Designing a minibinder against MutT from Crossiella

An arginine on a loop of the target, held by hydrogen bonds from the binder's backbone, marks this site on the NUDIX-family 8-oxo-dGTP pyrophosphatase MutT from Crossiella. Every structure and effect on binding described here comes from computation, not experiment.

Target: MGDTPPRIRLSARLLVLDEQDRILLFHNRYGRTNERTCWSTPGGGVNDGEPLAEAAARELREETGLRVTAAEVGPVVATTSGRWTYSRTPTLATEYYFHLRVPAFTVDTTAQEAGELSHLLGHRWWPVAELGSIPAQVLPIGLAELLRALENGPPVEPITLTWFG

Starting binder, 64 residues: KKYAVLRILDDDYDLYVDYGSDNPDFDLDDPDLDYIKVEYDPDDPDSLEQAIDLAYYLLFFYIR

Co-folded model of the target and the binder:
Amino acid sequence: MGDTPPRIRLSARLLVLDEQDRILLFHNRYGRTNERTCWSTPGGGVNDGEPLAEAAARELREETGLRVTAAEVGPVVATTSGRWTYSRTPTLATEYYFHLRVPAFTVDTTAQEAGELSHLLGHRWWPVAELGSIPAQVLPIGLAELLRALENGPPVEPITLTWFG
Amino acid sequence: KKYAVLRILDDDYDLYVDYGSDNPDFDLDDPDLDYIKVEYDPDDPDSLEQAIDLAYYLLFFYIR
């Protein structure tokens, strides 16, 4: 069997909650029309050599305007991984979730790129209790259960989440 | 195992499920093709739709 390692794609994402137990989610289209949309956490790709917490802080600033330090982001609390093939290249994607409580703030999307903005349908601070009522896909899968598991602080080991499918 | 294949074009994309039955005229070994290939389990009734959804998600959040 070939022993070629997969290409690695890392992402840092953030469960950003306010004092009223609401979580910040972005509503994005991922198709030609609004037939495929999701509510998902802030976050994005980790640059080569970039520590995960720094990537999380950077993505949060870029997507929302909120400035936090890597120390304020805290430890990884959950992960998910999945395999796929980009053209002929096997790829392993791993998403690292951070958990952060901040005072509610006004999201500033002006630092997002034009391509990202063309797919952005909006954002909302969702009460955690209402996550099961959202009439669209919510990512990560199992978000409400994850947030319940985090109520008493970070777990000893990061929680493993179901990959997208 | 079966595959969902999302062929990536400049400003567009085409979806093929159960590769080979939808479009026998293109070759995944062609080095000029860009695509996302996602495995699904045909014995799991939700697996195909999840693979399709994942392929679109990967296109828009990882590739673009």
């Amino acid at each position: 069997m070939g022993d070629t390692p997969p290409r690695i794609r890392l992402s840092a994402r953030l469960l950003v909650l306010d004092e009223q137990d609401r979580i910040l989610l972005f509503h994005n289209r991922y198709g030609r029309t609004n037939e495929r949309t999701c509510w998902s956490t802030p976050g994005g790709g980790v640059n080569d050599g970039e520590p995960l917490a720094e990537a999380a802080a950077r993505e949060l600033r870029e997507e929302t305007g909120l400035r936090v330090t890597a120390a304020e982001v805290g430890p990884v609390v959950a992960t998910t991984s999945g395999r796929w093939t980009y053209s002929r290249t096997p790829t392993l994607a791993t998403e690292y979730y951070f958990h952060l409580r901040v005072p509610a703030f006004t999201v500033d999307t002006t630092a997002q790129e034009a391509g990202e903005l063309s797919h952005l349908l909006g954002h909302r601070w969702w009460p955690v209790a209402e996550l099961g009522s959202i009439p669209a896909q919510v990512l990560p899968i199992g978000l409400a259960e994850l947030l319940r598991a985090l109520e008493n602080g970070p777990p000893v080991e990061p929680i493993t989440l179901t990959w997208f499918g | 195992k079966k595959y969902a294949v999302l062929r990536i074009l400049d400003d567009d994309y085409d979806l093929y499920v159960d590769y080979g039955s939808d479009n026998p005229d293109f070759d995944l070994d062609d080095p000029d093709l860009d695509y996302i290939k996602v495995e699904y389990d045909p014995d799991d009734p939700d697996s195909l739709e999840q693979a399709i959804d994942l392929a679109y998600y990967l296109l828009f959040f990882y590739i673009r």

That arginine is the target's Arg88. Beside it, the binder's third strand pairs with target Thr85 and Ser87, while the binder's helix lies against target Tyr30, Trp84 and Phe164. Substitutions are always in the binder, and each mutant is built on and compared with the running best, initially the starting design.

1. If you change Ala4 to Pro, predicted binding goes down. Neither residue makes steady contact with the target, yet binder Ile36 and Ile63 lose their packing on target Trp84. Proline lacks a backbone NH and may distort the binder's first strand.

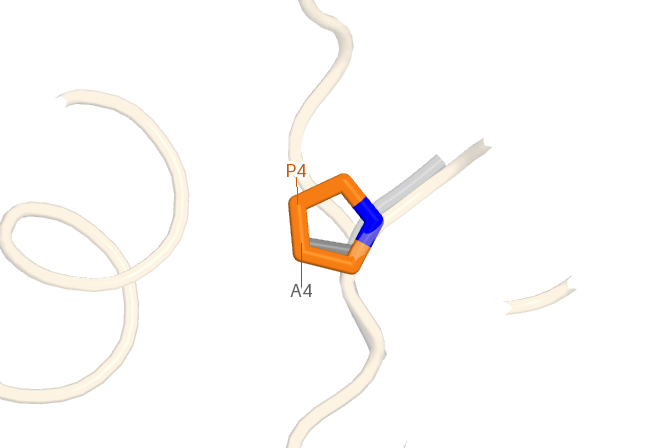
Ala4 to Pro, with the old side chain gray and the new one orange; target residues, blue in these close-ups, are too distant to appear here. Dashes in these pictures mark polar contacts in a single prediction; the text counts only contacts that most of the models share.

2. In this binder, Leu58 to His reduces predicted binding. This helix position packs on target Trp84 before and after, but binder Asp53 slips off target Phe164. A polar imidazole probably suits the aromatic patch less well than leucine does.

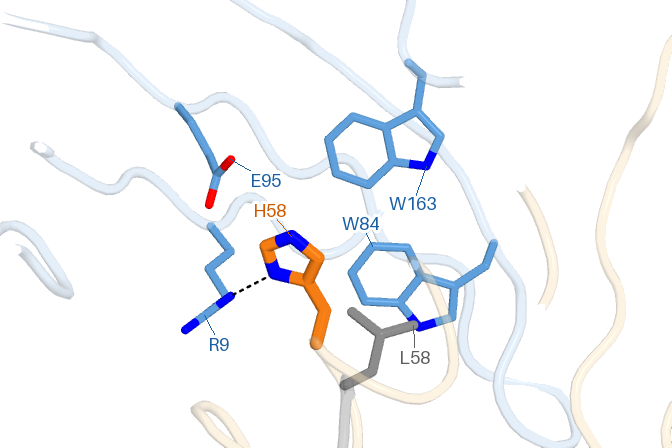
Leu58 to His, with target Arg9, Trp84, Glu95 and Trp163.

3. With Ala4 to Pro and Asp53 to Asn, the modelled interaction is undermined. On the helix, Asn53 trades a salt bridge with target Arg36 for a hydrogen bond and loses contact with target Tyr30. Pro4 is already unfavorable alone, so the asparagine cannot be blamed.

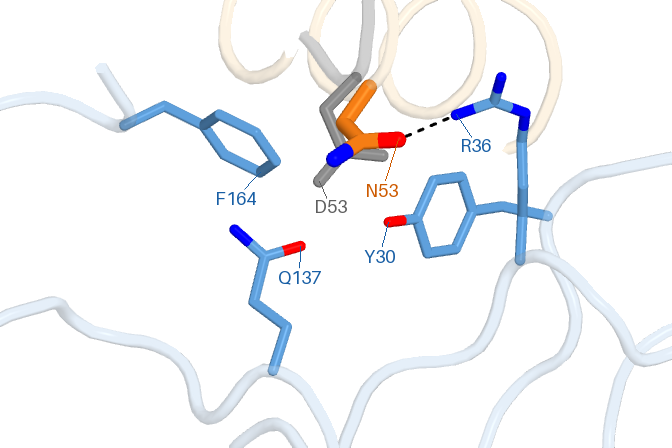
Asp53 to Asn, with target Tyr30, Arg36, Gln137 and Phe164.

4. If you change Ile8 to Phe, Ile36 to Ala, Leu58 to Phe and Tyr62 to Trp, predicted binding falls sharply. The original residues pack on target Trp84 or Tyr86, and Tyr62 also hydrogen-bonds to target Ser11 and Glu95. The mutant cannot be placed reliably, so crowding by the larger rings is only a guess.

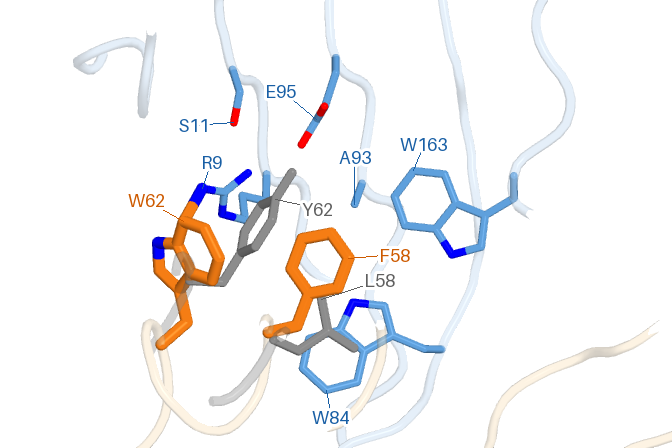
Tyr62 to Trp and Leu58 to Phe, with target Arg9, Ser11, Trp84, Glu95 and Trp163.

5. In this binder, Ile8 to Pro weakens predicted binding. Position 8 stops packing on target Tyr86, and binder Tyr13 loses its hydrogen bonds to target Arg32. Again, proline may disturb the first strand.

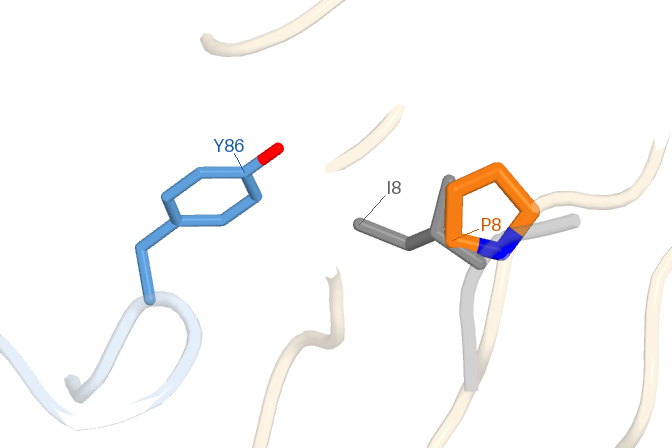
Ile8 to Pro, with target Tyr86.

6. With Leu33 to Val, the modelled interaction is essentially undisturbed, and the running best stands. This loop residue keeps its backbone hydrogen bond to target Arg88 but loses the one to Ser87. Contact through the backbone may explain why the side chain matters little.

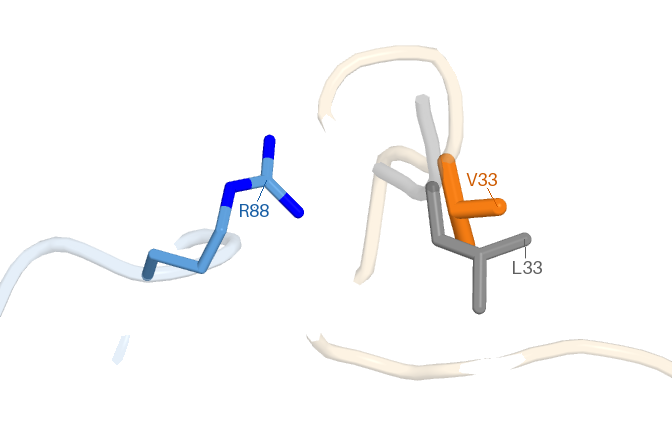
Leu33 to Val, with target Arg88.

7. If you change Tyr3 to Leu and Tyr57 to Phe, predicted binding goes up, and this mutant becomes the running best. Position 3, on the first strand, has no steady target contact either way. On the helix, Phe57 packs on target Tyr30, Leu139 and Phe164 just as tyrosine does. Removing a hydroxyl may suit these nonpolar surroundings, but neither substitution is tested alone.

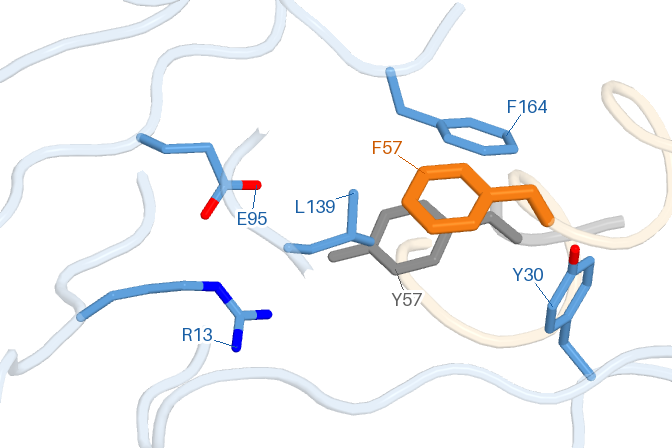
Tyr57 to Phe, with target Tyr30, Glu95, Leu139 and Phe164.

8. In this binder, Tyr13 to Leu, Asp30 to Ala, Leu54 to Ile and Leu58 to Met greatly reduce predicted binding. Position 13 lets go of target Arg32, position 30 lets go of target Arg88, and the binder shifts. Ile54 finds target Leu139, Ile141 and Trp163, and Met58 stays on target Trp84, but this packing apparently cannot compensate.

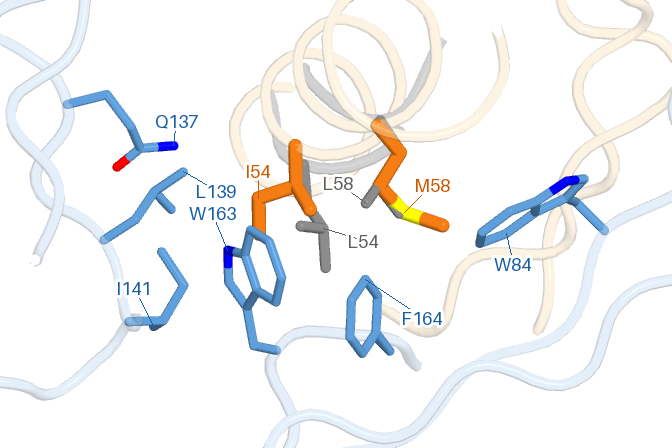
Leu54 to Ile and Leu58 to Met, with target Trp84, Leu139, Ile141, Trp163 and Phe164, the old binder overlaid on the new pose.

9. With Ala4 to Pro on the current running best, the modelled interaction is badly undermined. Pro4 now touches target Arg32, but binder Asp12 loses its salt bridge to that arginine and binder Ile8 leaves target Tyr86. The new contact probably reflects a rearranged interface.

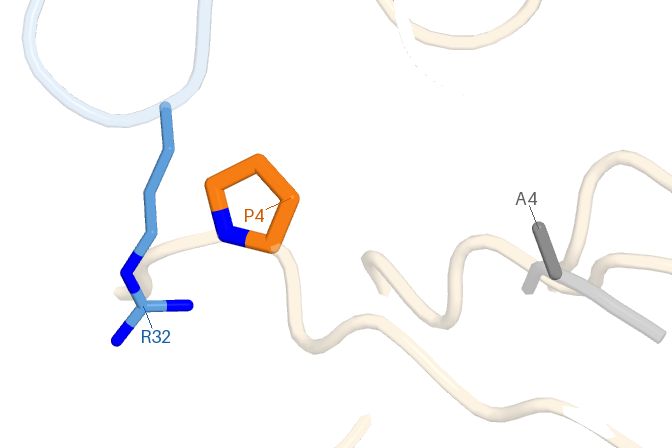
Ala4 to Pro, with target Arg32, the old binder overlaid on the new pose.

10. If you change Leu33 to Val, Asp34 to Glu, Asp53 to Asn and Phe60 to Thr, predicted binding rises, giving a new running best. Val33's backbone bonds to target Arg88 instead of Ser87, Glu34 keeps contact with target Tyr86, and Asn53 hydrogen-bonds to target Arg36 in place of the salt bridge. On the helix, Thr60 still packs on target Tyr30 and His119 and adds a hydrogen bond to the backbone of target Gly31. Binder Lys37 also regains strand pairing with target Thr85. No single substitution can claim the gain.

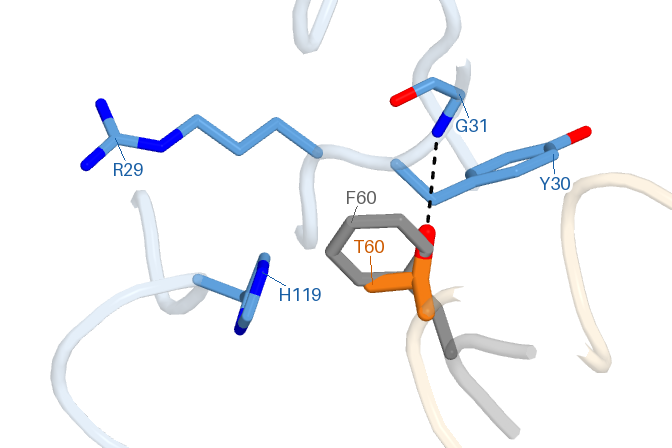
Phe60 to Thr, with target Arg29, Tyr30, Gly31 and His119.

11. In this binder, Ala4 to Pro sharply reduces predicted binding. Pro4 only grazes target Arg32, while binder Asp12 and Tyr13 lose their hold on it. Strand distortion remains the likely explanation.

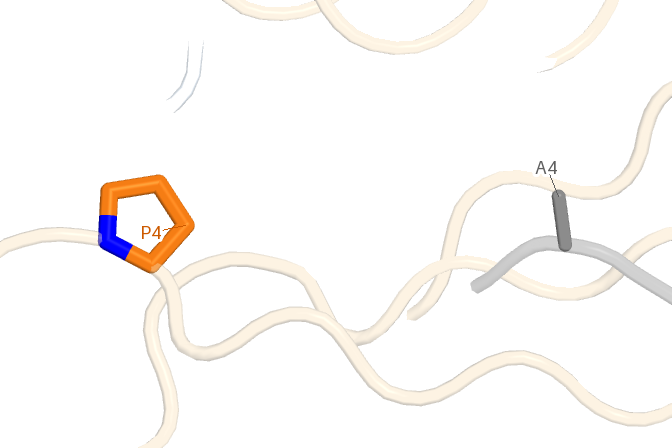
Ala4 to Pro, the old binder overlaid on the new pose, with no target residue near enough to draw.

12. With Tyr13 to Leu, Leu54 to Val, Phe57 to Leu and Tyr62 to Lys, the modelled interaction is weakened. Leu13 loses target Arg32, Val54 loses target Trp163, and Leu57 exchanges target Phe164 for Leu139. Lys62 forms a salt bridge with target Glu95 but sits near target Arg9 and Arg13. Charge repulsion and smaller side chains could both contribute.

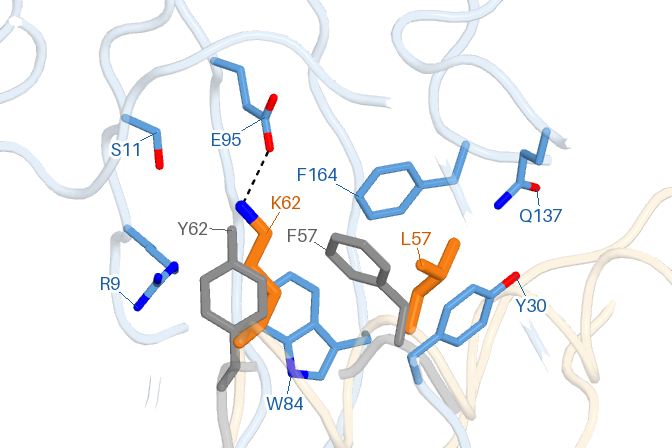
Tyr62 to Lys and Phe57 to Leu, with target Arg9, Tyr30, Trp84, Glu95 and Phe164.

13. If you change Val33 to Tyr, Ile36 to Asn, Lys37 to Asn and Ile63 to His, predicted binding drops steeply. The original residues line the target's stretch from Thr85 to Arg88, and the mutant has no dependable placement. Asparagine is a poor strand former, so strand pairing may suffer, though the cause is not isolated.

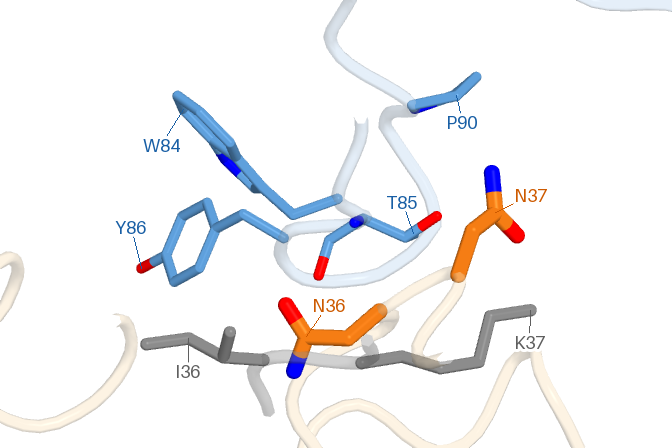
Ile36 to Asn and Lys37 to Asn, overlaid on the earlier pose, with target Trp84, Thr85, Tyr86 and Pro90.

14. In this binder, Gln50 to Arg boosts predicted binding, and the mutant becomes the running best. This helix position gives up a hydrogen bond to the backbone of target Gly165 but keeps packing on Phe164 and Gly165 and now reaches target Ile141. The longer side chain probably covers more nonpolar surface, and its charge may suit the target's nearby C-terminus.

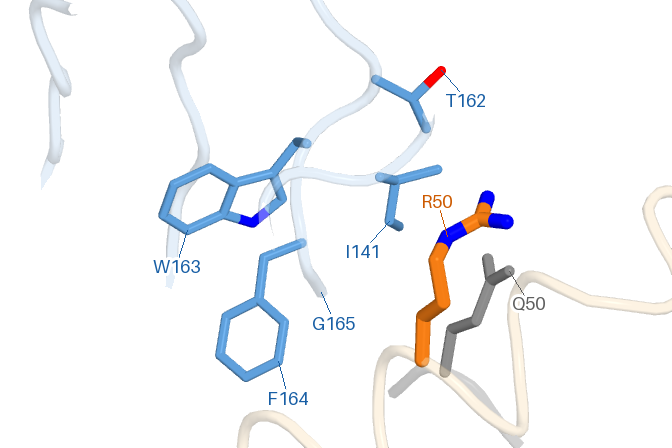
Gln50 to Arg, with target Ile141, Thr162, Trp163, Phe164 and Gly165.

15. With Asp12 to Ile, the modelled interaction is undermined. The loop aspartate forms a salt bridge with target Arg32, which isoleucine merely brushes. Binder Phe57 gains packing elsewhere, but apparently not enough to replace the charge pair.

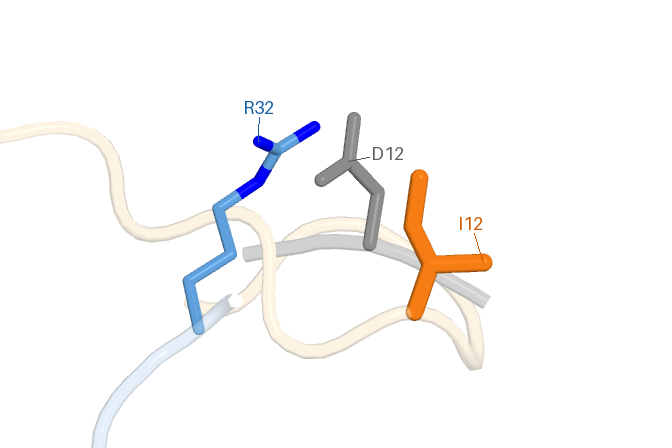
Asp12 to Ile, with target Arg32, the old binder overlaid on the new pose.

16. If you change Asp29 to Leu and Arg50 to Asp, predicted binding falls sharply. Loop position 29 hardly meets target Arg88 in either form, while the short, acidic Asp50 loses steady contact with the target. Position 50 is the likelier cause, although the binder also loses its salt bridge to target Arg32 and some backbone bonds to Arg88.

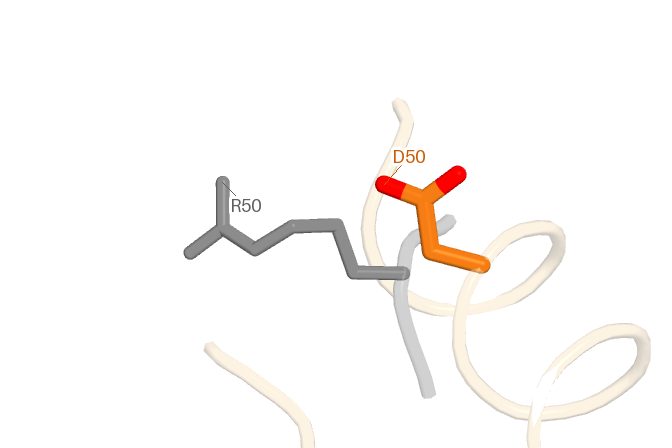
Arg50 to Asp, the old binder overlaid on the new pose, with no target residue near enough to draw.

The best design overall is mutant 14, which carries Leu3, Val33, Glu34, Arg50, Asn53, Phe57 and Thr60. It is predicted to bind far better than the starting design, with a confidently modelled interface.

Final binder: KKLAVLRILDDDYDLYVDYGSDNPDFDLDDPDVEYIKVEYDPDDPDSLERAINLAYFLLTFYIR

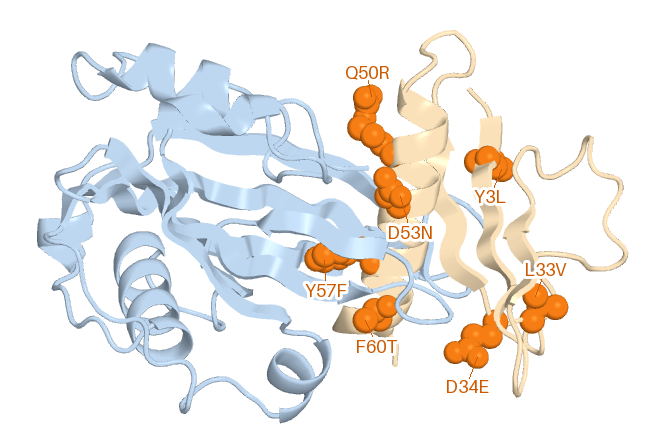
The final complex, with the target pale blue, the binder pale orange and side chains that differ from the start as orange spheres.

The predictions favor a binder whose loop backbone, at positions 28, 30, 31 and 33, holds target Arg88, and whose strand residues Tyr35 and Lys37 pair with target Ser87 and Thr85. For target Arg32, they favor an acidic residue at 12, with Tyr13 packed alongside.

On the helix, they favor arginine at 50 against target Ile141 and Phe164, and leucine at 58 against target Trp84. The best design also has nonpolar Leu54 and Phe57 on target Phe164, aromatic Tyr56 and Phe61 on target Tyr30, and small polar Asn53 and Thr60 bonding to target Arg36 and Gly31, though none of these is tested alone.

The predictions argue against proline at 4 or 8, histidine at 58 and a nonpolar replacement for Asp12. Less certainly, because they appear only in combinations, they disfavor aspartate at 50, leucine at 13, lysine at 62 and asparagines in the pairing strand.